The target is a type II toxin-antitoxin system VapC family toxin from Bacteroidota.

Target sequence: MDLLLDTHVLLWYISGNSLIPSKLIQTINDETNKCFISIASIWEIVIKLSLNKLEIKGGFNTIEDFLENNDFELLPIDFEHSKRLLNLELIHRDPFDRMIIVQAQAGNMTIISKDAYFKDYNIQVLW

Starting minibinder sequence: QRRRRRRLGNGNGYPGRIYVKIYPDDDDEEDEELMELLYALMERFFAILAFFYQEGDDDFDEEEAEEAFEEFEEEYEELLAEIRRRRRARQ

Structure prediction before any mutation:
């Protein structure tokens, strides 16, 4: 499966937070699955750090090292994603989540997220 | 081959776990108007990123890209500074 983690799931995963169900950890850790992170999540992290809504010991650069060392692929935003975003129904206003949704739709990916909002769209969601 | 495939089970995926603290958003001191402006700015920024990603060949104009990102960065920094300024004024 191609798995796209939302921003909170990424942060819980890198910190070893038990909020992620153990079955889902096994799914993320399964080498037959490809794990992706949106560049939009990276920007959400940058903004939250800048606004003191998030603390990461070792700073932002530790995120990049973690992604590379754990075989996470970073998704760029392309023109198809922007076209999809333009037409996406305004059920949820968070632009970072909205980009994650359209990237998952474009790539036929399964979103890993606790947030119920994702289930309101035409995408697969795993929790 | 040295693959970086050290995804570990049971939530222990990295030696020396990264300490992360996440603060709630639902009752914060941020101006709702400024957050709406930030959201709109980020959607425009995503369009800029997509445009220049699509131009990833010899037709890519580095000077045009740098100008677009500088314009975004200026607006972004001004908005962040205003958010921080309003937080200080509430003390």

All structures and binding effects described here were computed with a model, not measured.

## K21R and A50G

The first variant combined K21R and A50G and ranked far better than the starting design. In the binder's first helix, Ala50 had rested against target Ile77 and Asp78; Gly50 instead made backbone hydrogen bonds to target Phe79 and Ser82. Removing the methyl group may have let the helix approach more closely. On the binder's strand, Arg21 kept the lysine's backbone hydrogen bond to target Glu55. Glycine offered the more visible explanation, but neither change was tested alone. Both were carried forward as the current lead.

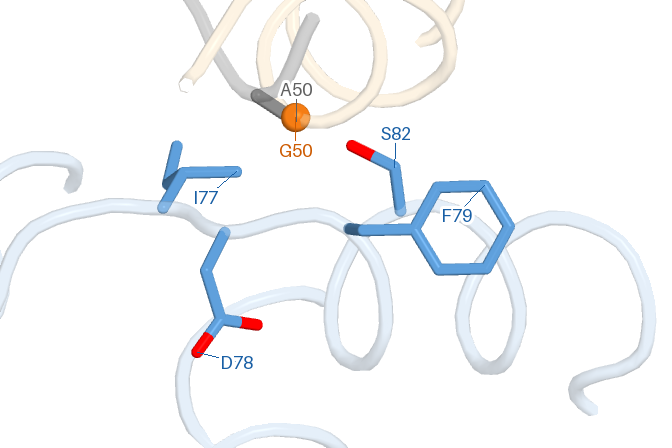
A50G with target Ile77, Asp78, Phe79 and Ser82, showing the old side chain in gray, the new in orange and target residues in blue. Each close-up shows one of several predicted models, with close polar atoms joined by dashes; a bond that most other predictions lack is treated as absent in the text.

## V20S and R87F

Together, V20S and R87F were predicted to weaken binding greatly. Val20, on the binder's strand, had nestled among target Leu11, Ile14, Ser15 and Ile56, whereas the small, polar serine found no lasting contact. In the second helix, Arg87 had lain against target Lys53 despite their like charges, and phenylalanine only grazed target Leu51 and Asn52. Leaving the hydrophobic patch beneath position 20 unfilled was a plausible cause, though the pairing left this uncertain.

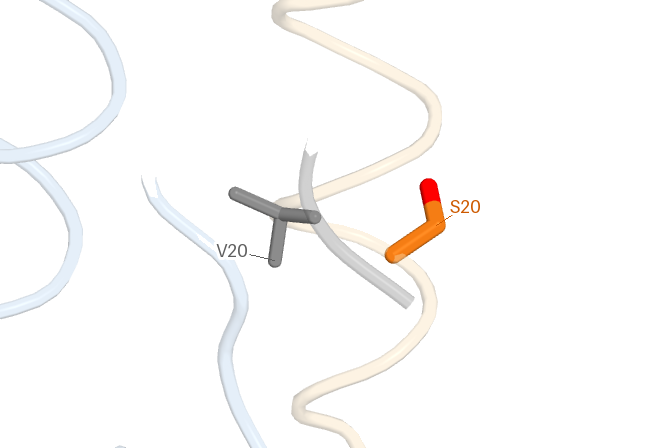
V20S, with the old binder laid onto the new pose and no target residue near enough to draw.

## R21I and R84F

The variant carrying R21I and R84F ranked much worse than the current lead. Binder Ile21 preserved the backbone bond to target Glu55 and added side-chain contact with it. In the second helix, Phe84 leaned on target Ser50 and Leu51 but could not donate the hydrogen bond that arginine had made to the Ser50 backbone. The added nonpolar contact may have been a poor trade for polar groups, although either change could have been responsible.

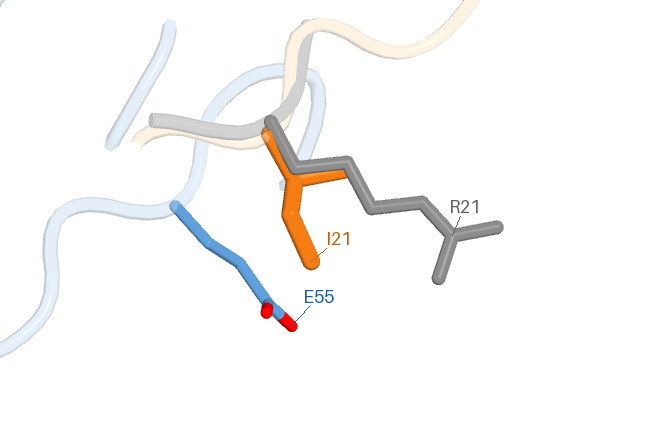
R21I beside target Glu55.

## Y23H and F46W

Pairing Y23H with F46W was expected to reduce affinity sharply. His23, just beyond the binder's strand, reproduced tyrosine's contacts with target Lys53 and Glu55. In the first helix, Trp46 occupied the same pocket as phenylalanine, lined by target Ala40, Trp43, Ile77, Pro95, Phe96 and Met99. Nearby, however, binder Tyr39, Phe45 and Gly50 lost contacts with target Asp94, Trp43 and Phe79, respectively. The larger ring may have pushed the helix out of place, though the histidine could also have contributed.

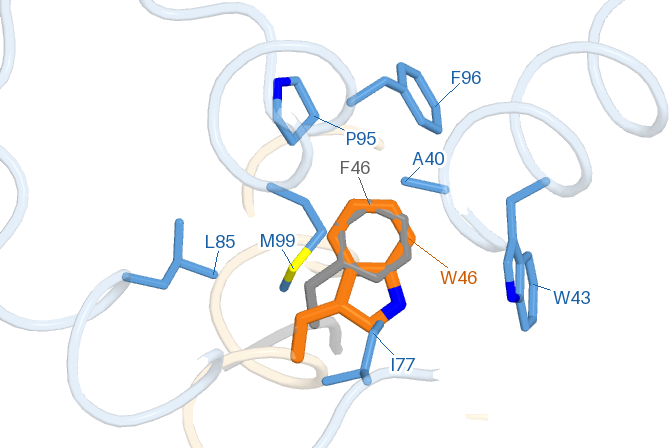
F46W among target Ala40, Trp43, Ile77, Leu85, Pro95, Phe96 and Met99.

## R7D and F46N

With R7D and F46N, the binder was far less likely to bind, by the model. Arg7, in its N-terminal loop, had donated a hydrogen bond to the backbone of target Asp30, which aspartate could not do. Asparagine was also a small, polar substitute for Phe46 in a hydrophobic pocket. The model could not place this variant reliably, so these explanations rested on chemistry alone.

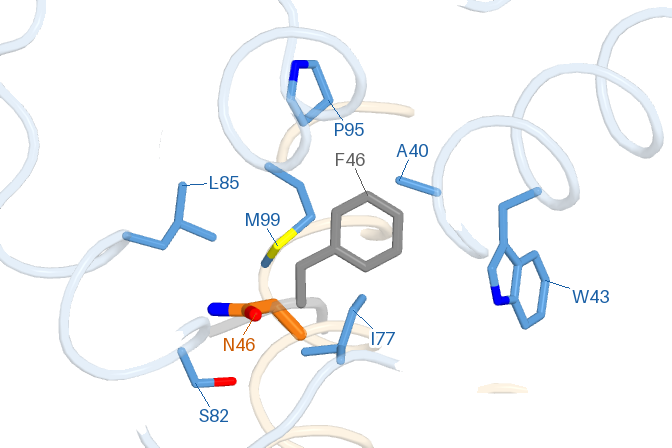
F46N laid onto the earlier design's pose, with target Ala40, Trp43, Ile77, Ser82, Leu85, Pro95 and Met99.

## Y23F

Y23F left the ranking essentially unchanged. Removing the hydroxyl cost binder residue 23 its hydrogen bond to target Glu55, but the backbone bond to target Lys53 survived, and the ring lay against Lys53, Leu54 and Glu55. The hydroxyl therefore seemed dispensable as long as ring and backbone held their places. The current lead kept its tyrosine.

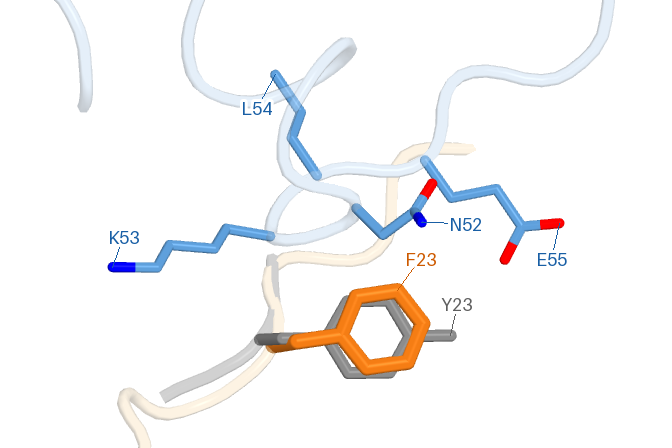
Y23F alongside target Asn52, Lys53, Leu54 and Glu55.

## R7Y

R7Y was predicted neither to strengthen nor to weaken binding appreciably, and was not retained. The binder's loop gave up its hydrogen bond to the target Asp30 backbone, and tyrosine merely brushed target Tyr13, Asn29 and Asn70. That bond appeared to matter little, which shifted suspicion toward F46N in the earlier pair, although aspartate's negative charge remained untested alone.

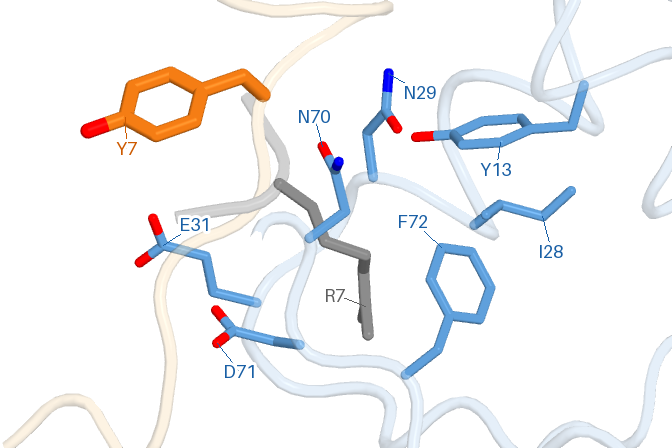
R7Y near target Tyr13, Ile28, Asn29, Glu31, Asn70, Asp71 and Phe72.

## F46Y

On its own, F46Y was predicted to destabilize the complex substantially. Binder Tyr46 gained a hydrogen bond to the backbone of target Pro95 and contact with Leu85, but lost phenylalanine's packing against target Trp43 and Phe96. Binder Tyr39 also parted from Phe96, and binder Ala47 from target Leu86. A single added hydroxyl was enough to do this, suggesting a pocket closely matched to phenylalanine in both shape and hydrophobicity.

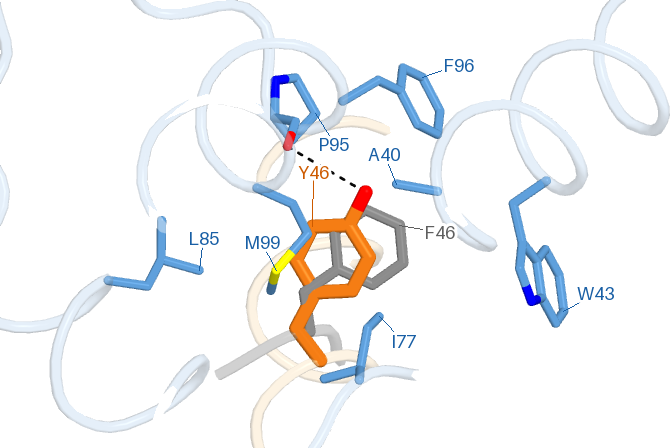
F46Y among target Ala40, Trp43, Ile77, Leu85, Pro95, Phe96 and Met99.

## I48L

The I48L variant ranked level with the current lead and was set aside. Ile48, in the binder's first helix, had only skimmed target Ser82, and leucine made no persistent contact. Elsewhere, the salt bridge from binder Asp25 to target Lys53 disappeared without evident cost. Swapping similar side chains at the interface's margin apparently mattered little.

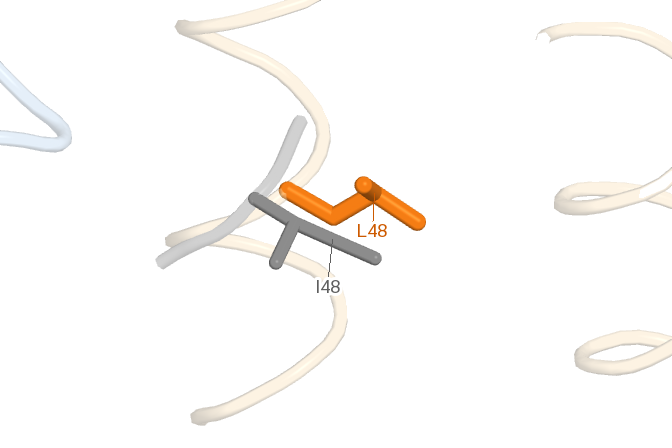
I48L, with no target residue close enough to draw.

## N12D and R21Y

Introducing N12D and R21Y made no real difference to predicted affinity, so neither was kept. Asn12, in a binder loop, had scarcely reached target Ile25, and aspartate had no stable partner. Binder Tyr21 maintained the backbone bond to target Glu55, as lysine, arginine and isoleucine had. Position 21 thus seemed to work mainly through its backbone, hinting that A50G and R84F had mattered more in their respective pairs, without establishing it.

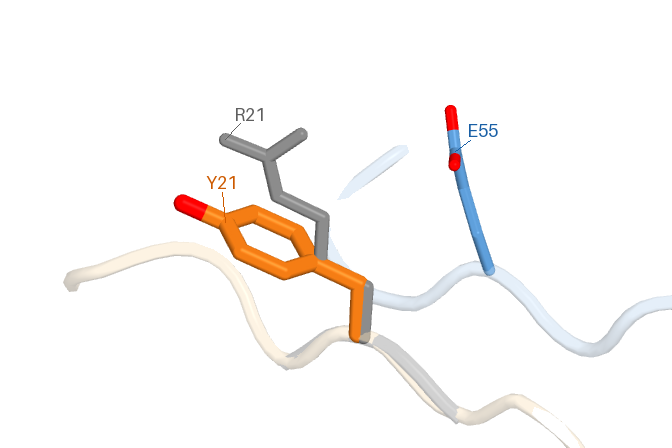
R21Y beside target Glu55.

## I83L

I83L was predicted to strengthen binding and joined K21R and A50G in the current lead. Both isoleucine and leucine at this position in the binder's second helix touched target Leu51. With leucine, binder Arg87 also settled against Leu51, while binder Arg84 lost its hydrogen bond to the target Ser50 backbone. Leucine branches farther from the backbone and generally suits helices better, so it may have improved the fit around Leu51; the contacts alone did not fully explain the gain.

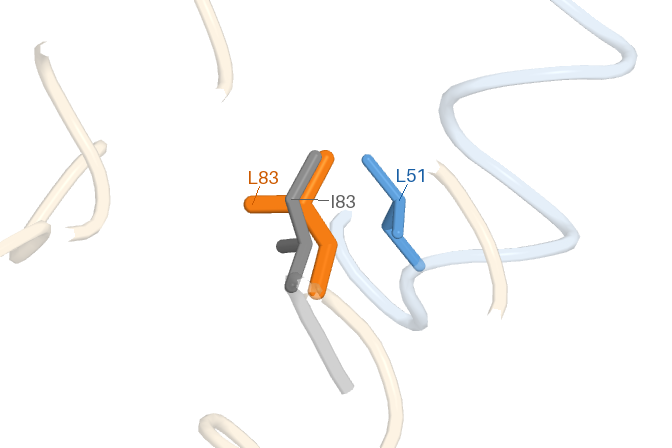
I83L against target Leu51.

## R4K

With R4K, the binder was about as likely to bind as before, by the model, and the current lead stood. Arg4, in the N-terminal loop, had made glancing contact with target Glu68, Asn69 and Asp71; lysine just reached Asp71. The positive charge near these acidic residues was preserved, and there had been little contact to lose.

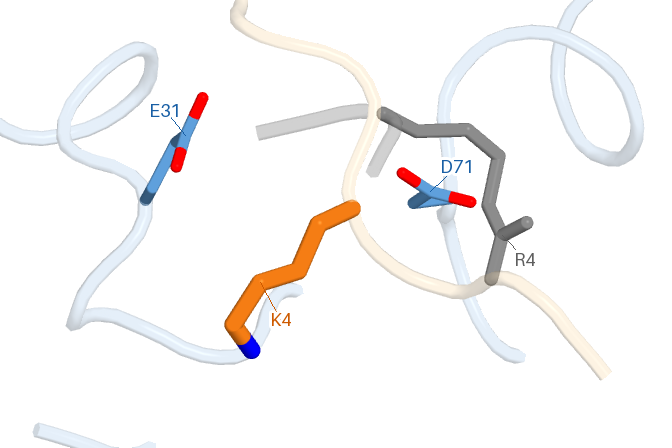
R4K near target Glu31 and Asp71, with the old binder laid onto the new pose.

## L49E

Predicted stability of the complex hardly moved with L49E, which was not carried forward. Like leucine, glutamate in the binder's first helix lay against target Ile77, although binder Tyr53 lost touch with target Pro76 and Asp78. Glutamate's methylene groups may have supplied enough packing while its charge stayed in solvent.

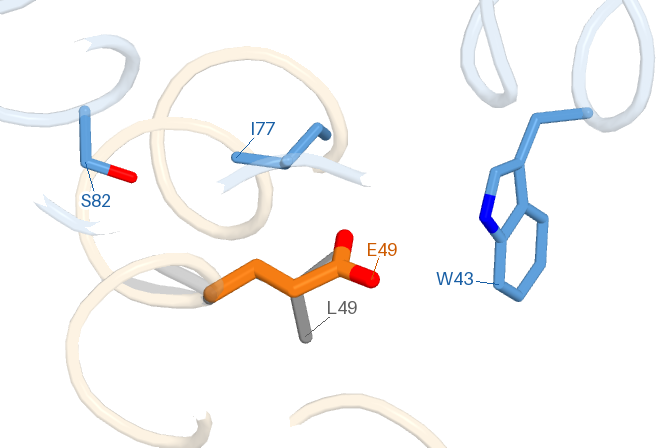
L49E with target Trp43, Ile77 and Ser82.

## V20I

V20I ranked about the same as the current lead, which kept valine. On the binder's strand, isoleucine covered the same target residues, Leu11, Ile14, Ser15 and Ile56, though binder Ile18 lost its backbone bond to Ile14. Set beside the serine variant, this suggested that the patch suited a hydrophobic, beta-branched side chain but gained nothing from an extra carbon.

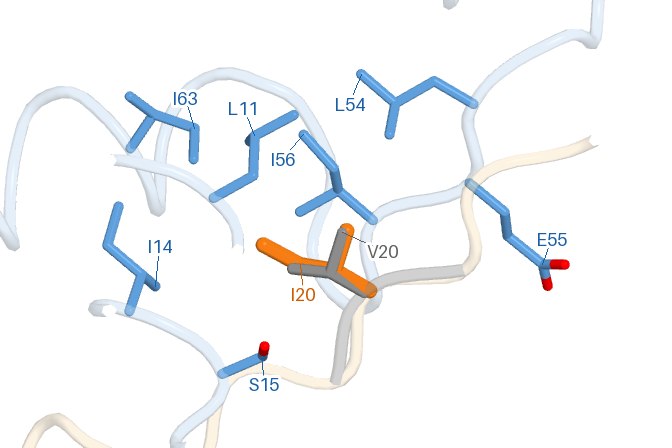
V20I with target Leu11, Ile14, Ser15, Leu54, Glu55, Ile56 and Ile63.

## R5H and F51E

The combination of R5H and F51E was expected to reduce affinity markedly. Arg5, in the binder's N-terminal loop, had rested on target Glu31, which histidine hardly reached. Phe51, in the first helix, had covered target Phe79 and Leu86, whereas glutamate retained only Phe79. Replacing an aromatic ring with a charge on this hydrophobic surface was probably costly, but losing the positive charge near Glu31 could also have contributed.

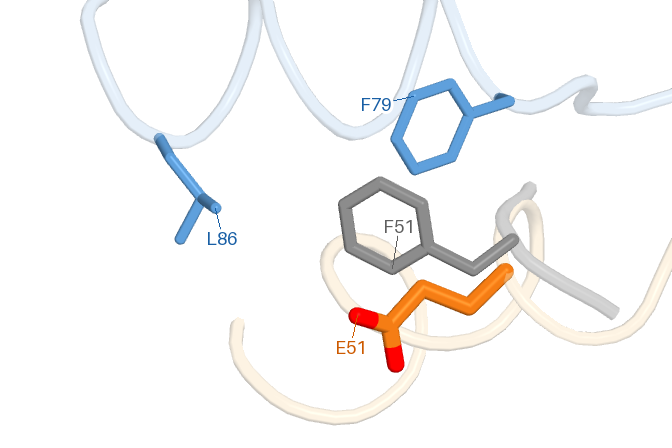
F51E beside target Phe79 and Leu86.

## F46Q and R84Q

The variant with F46Q and R84Q ranked far worse, and the model found no dependable placement for it. Binder Phe46 had filled the pocket around target Pro95 and Phe96, while binder Arg84 had touched and hydrogen-bonded to target Ser50. A flexible, polar glutamine was unlikely to replace the aromatic ring, in keeping with the other changes at position 46, but the share due to R84Q could not be separated.

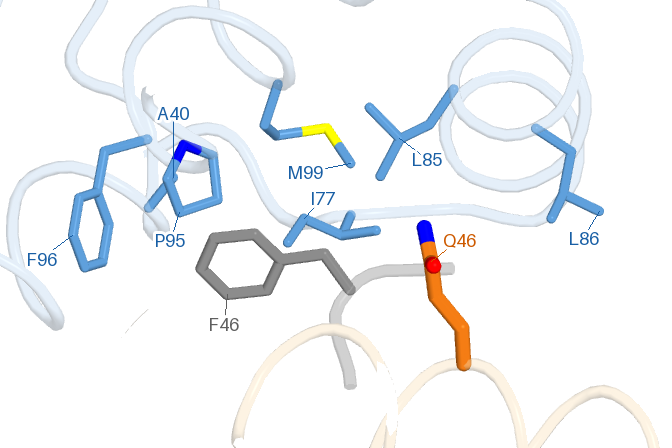
F46Q laid onto the earlier design's pose, with target Ala40, Ile77, Leu85, Leu86, Pro95, Phe96 and Met99.

## The resulting design and the target's preferences

The best design carried K21R, A50G and I83L. It ranked far better than the start, and its interface was predicted with confidence.

Final sequence: QRRRRRRLGNGNGYPGRIYVRIYPDDDDEEDEELMELLYALMERFFAILGFFYQEGDDDFDEEEAEEAFEEFEEEYEELLAELRRRRRARQ

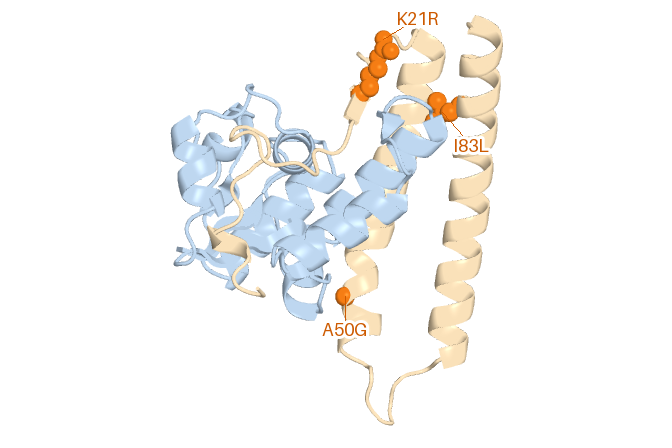
The whole final complex, with the target pale blue, the binder pale orange and side chains that differ from the start as orange spheres.

Above all, the predictions favored phenylalanine at binder position 46, in the pocket formed by target Ala40, Trp43, Ile77, Pro95, Phe96 and Met99. Along the same helix, and on evidence from paired changes, they favored glycine at 50 for a close backbone approach to target Phe79 and Ser82, and a hydrophobic ring at 51 over target Phe79 and Leu86.

Along the binder's strand, the predictions supported valine or isoleucine at 20, with the backbones of residues 21 and 23 bonded to target Glu55 and Lys53. In the second helix, they favored leucine at 83 against target Leu51 and, more tentatively, arginine at 84 beside target Ser50. Binder positions 4, 7, 12, 21, 23, 48 and 49 each tolerated a substitution.

The predictions argued most clearly against making residue 46 larger or more polar, even by a hydroxyl that gained a hydrogen bond. Less conclusively, they argued against a small polar residue at 20 or a negative charge at 51, where the target offered hydrophobic surface to cover.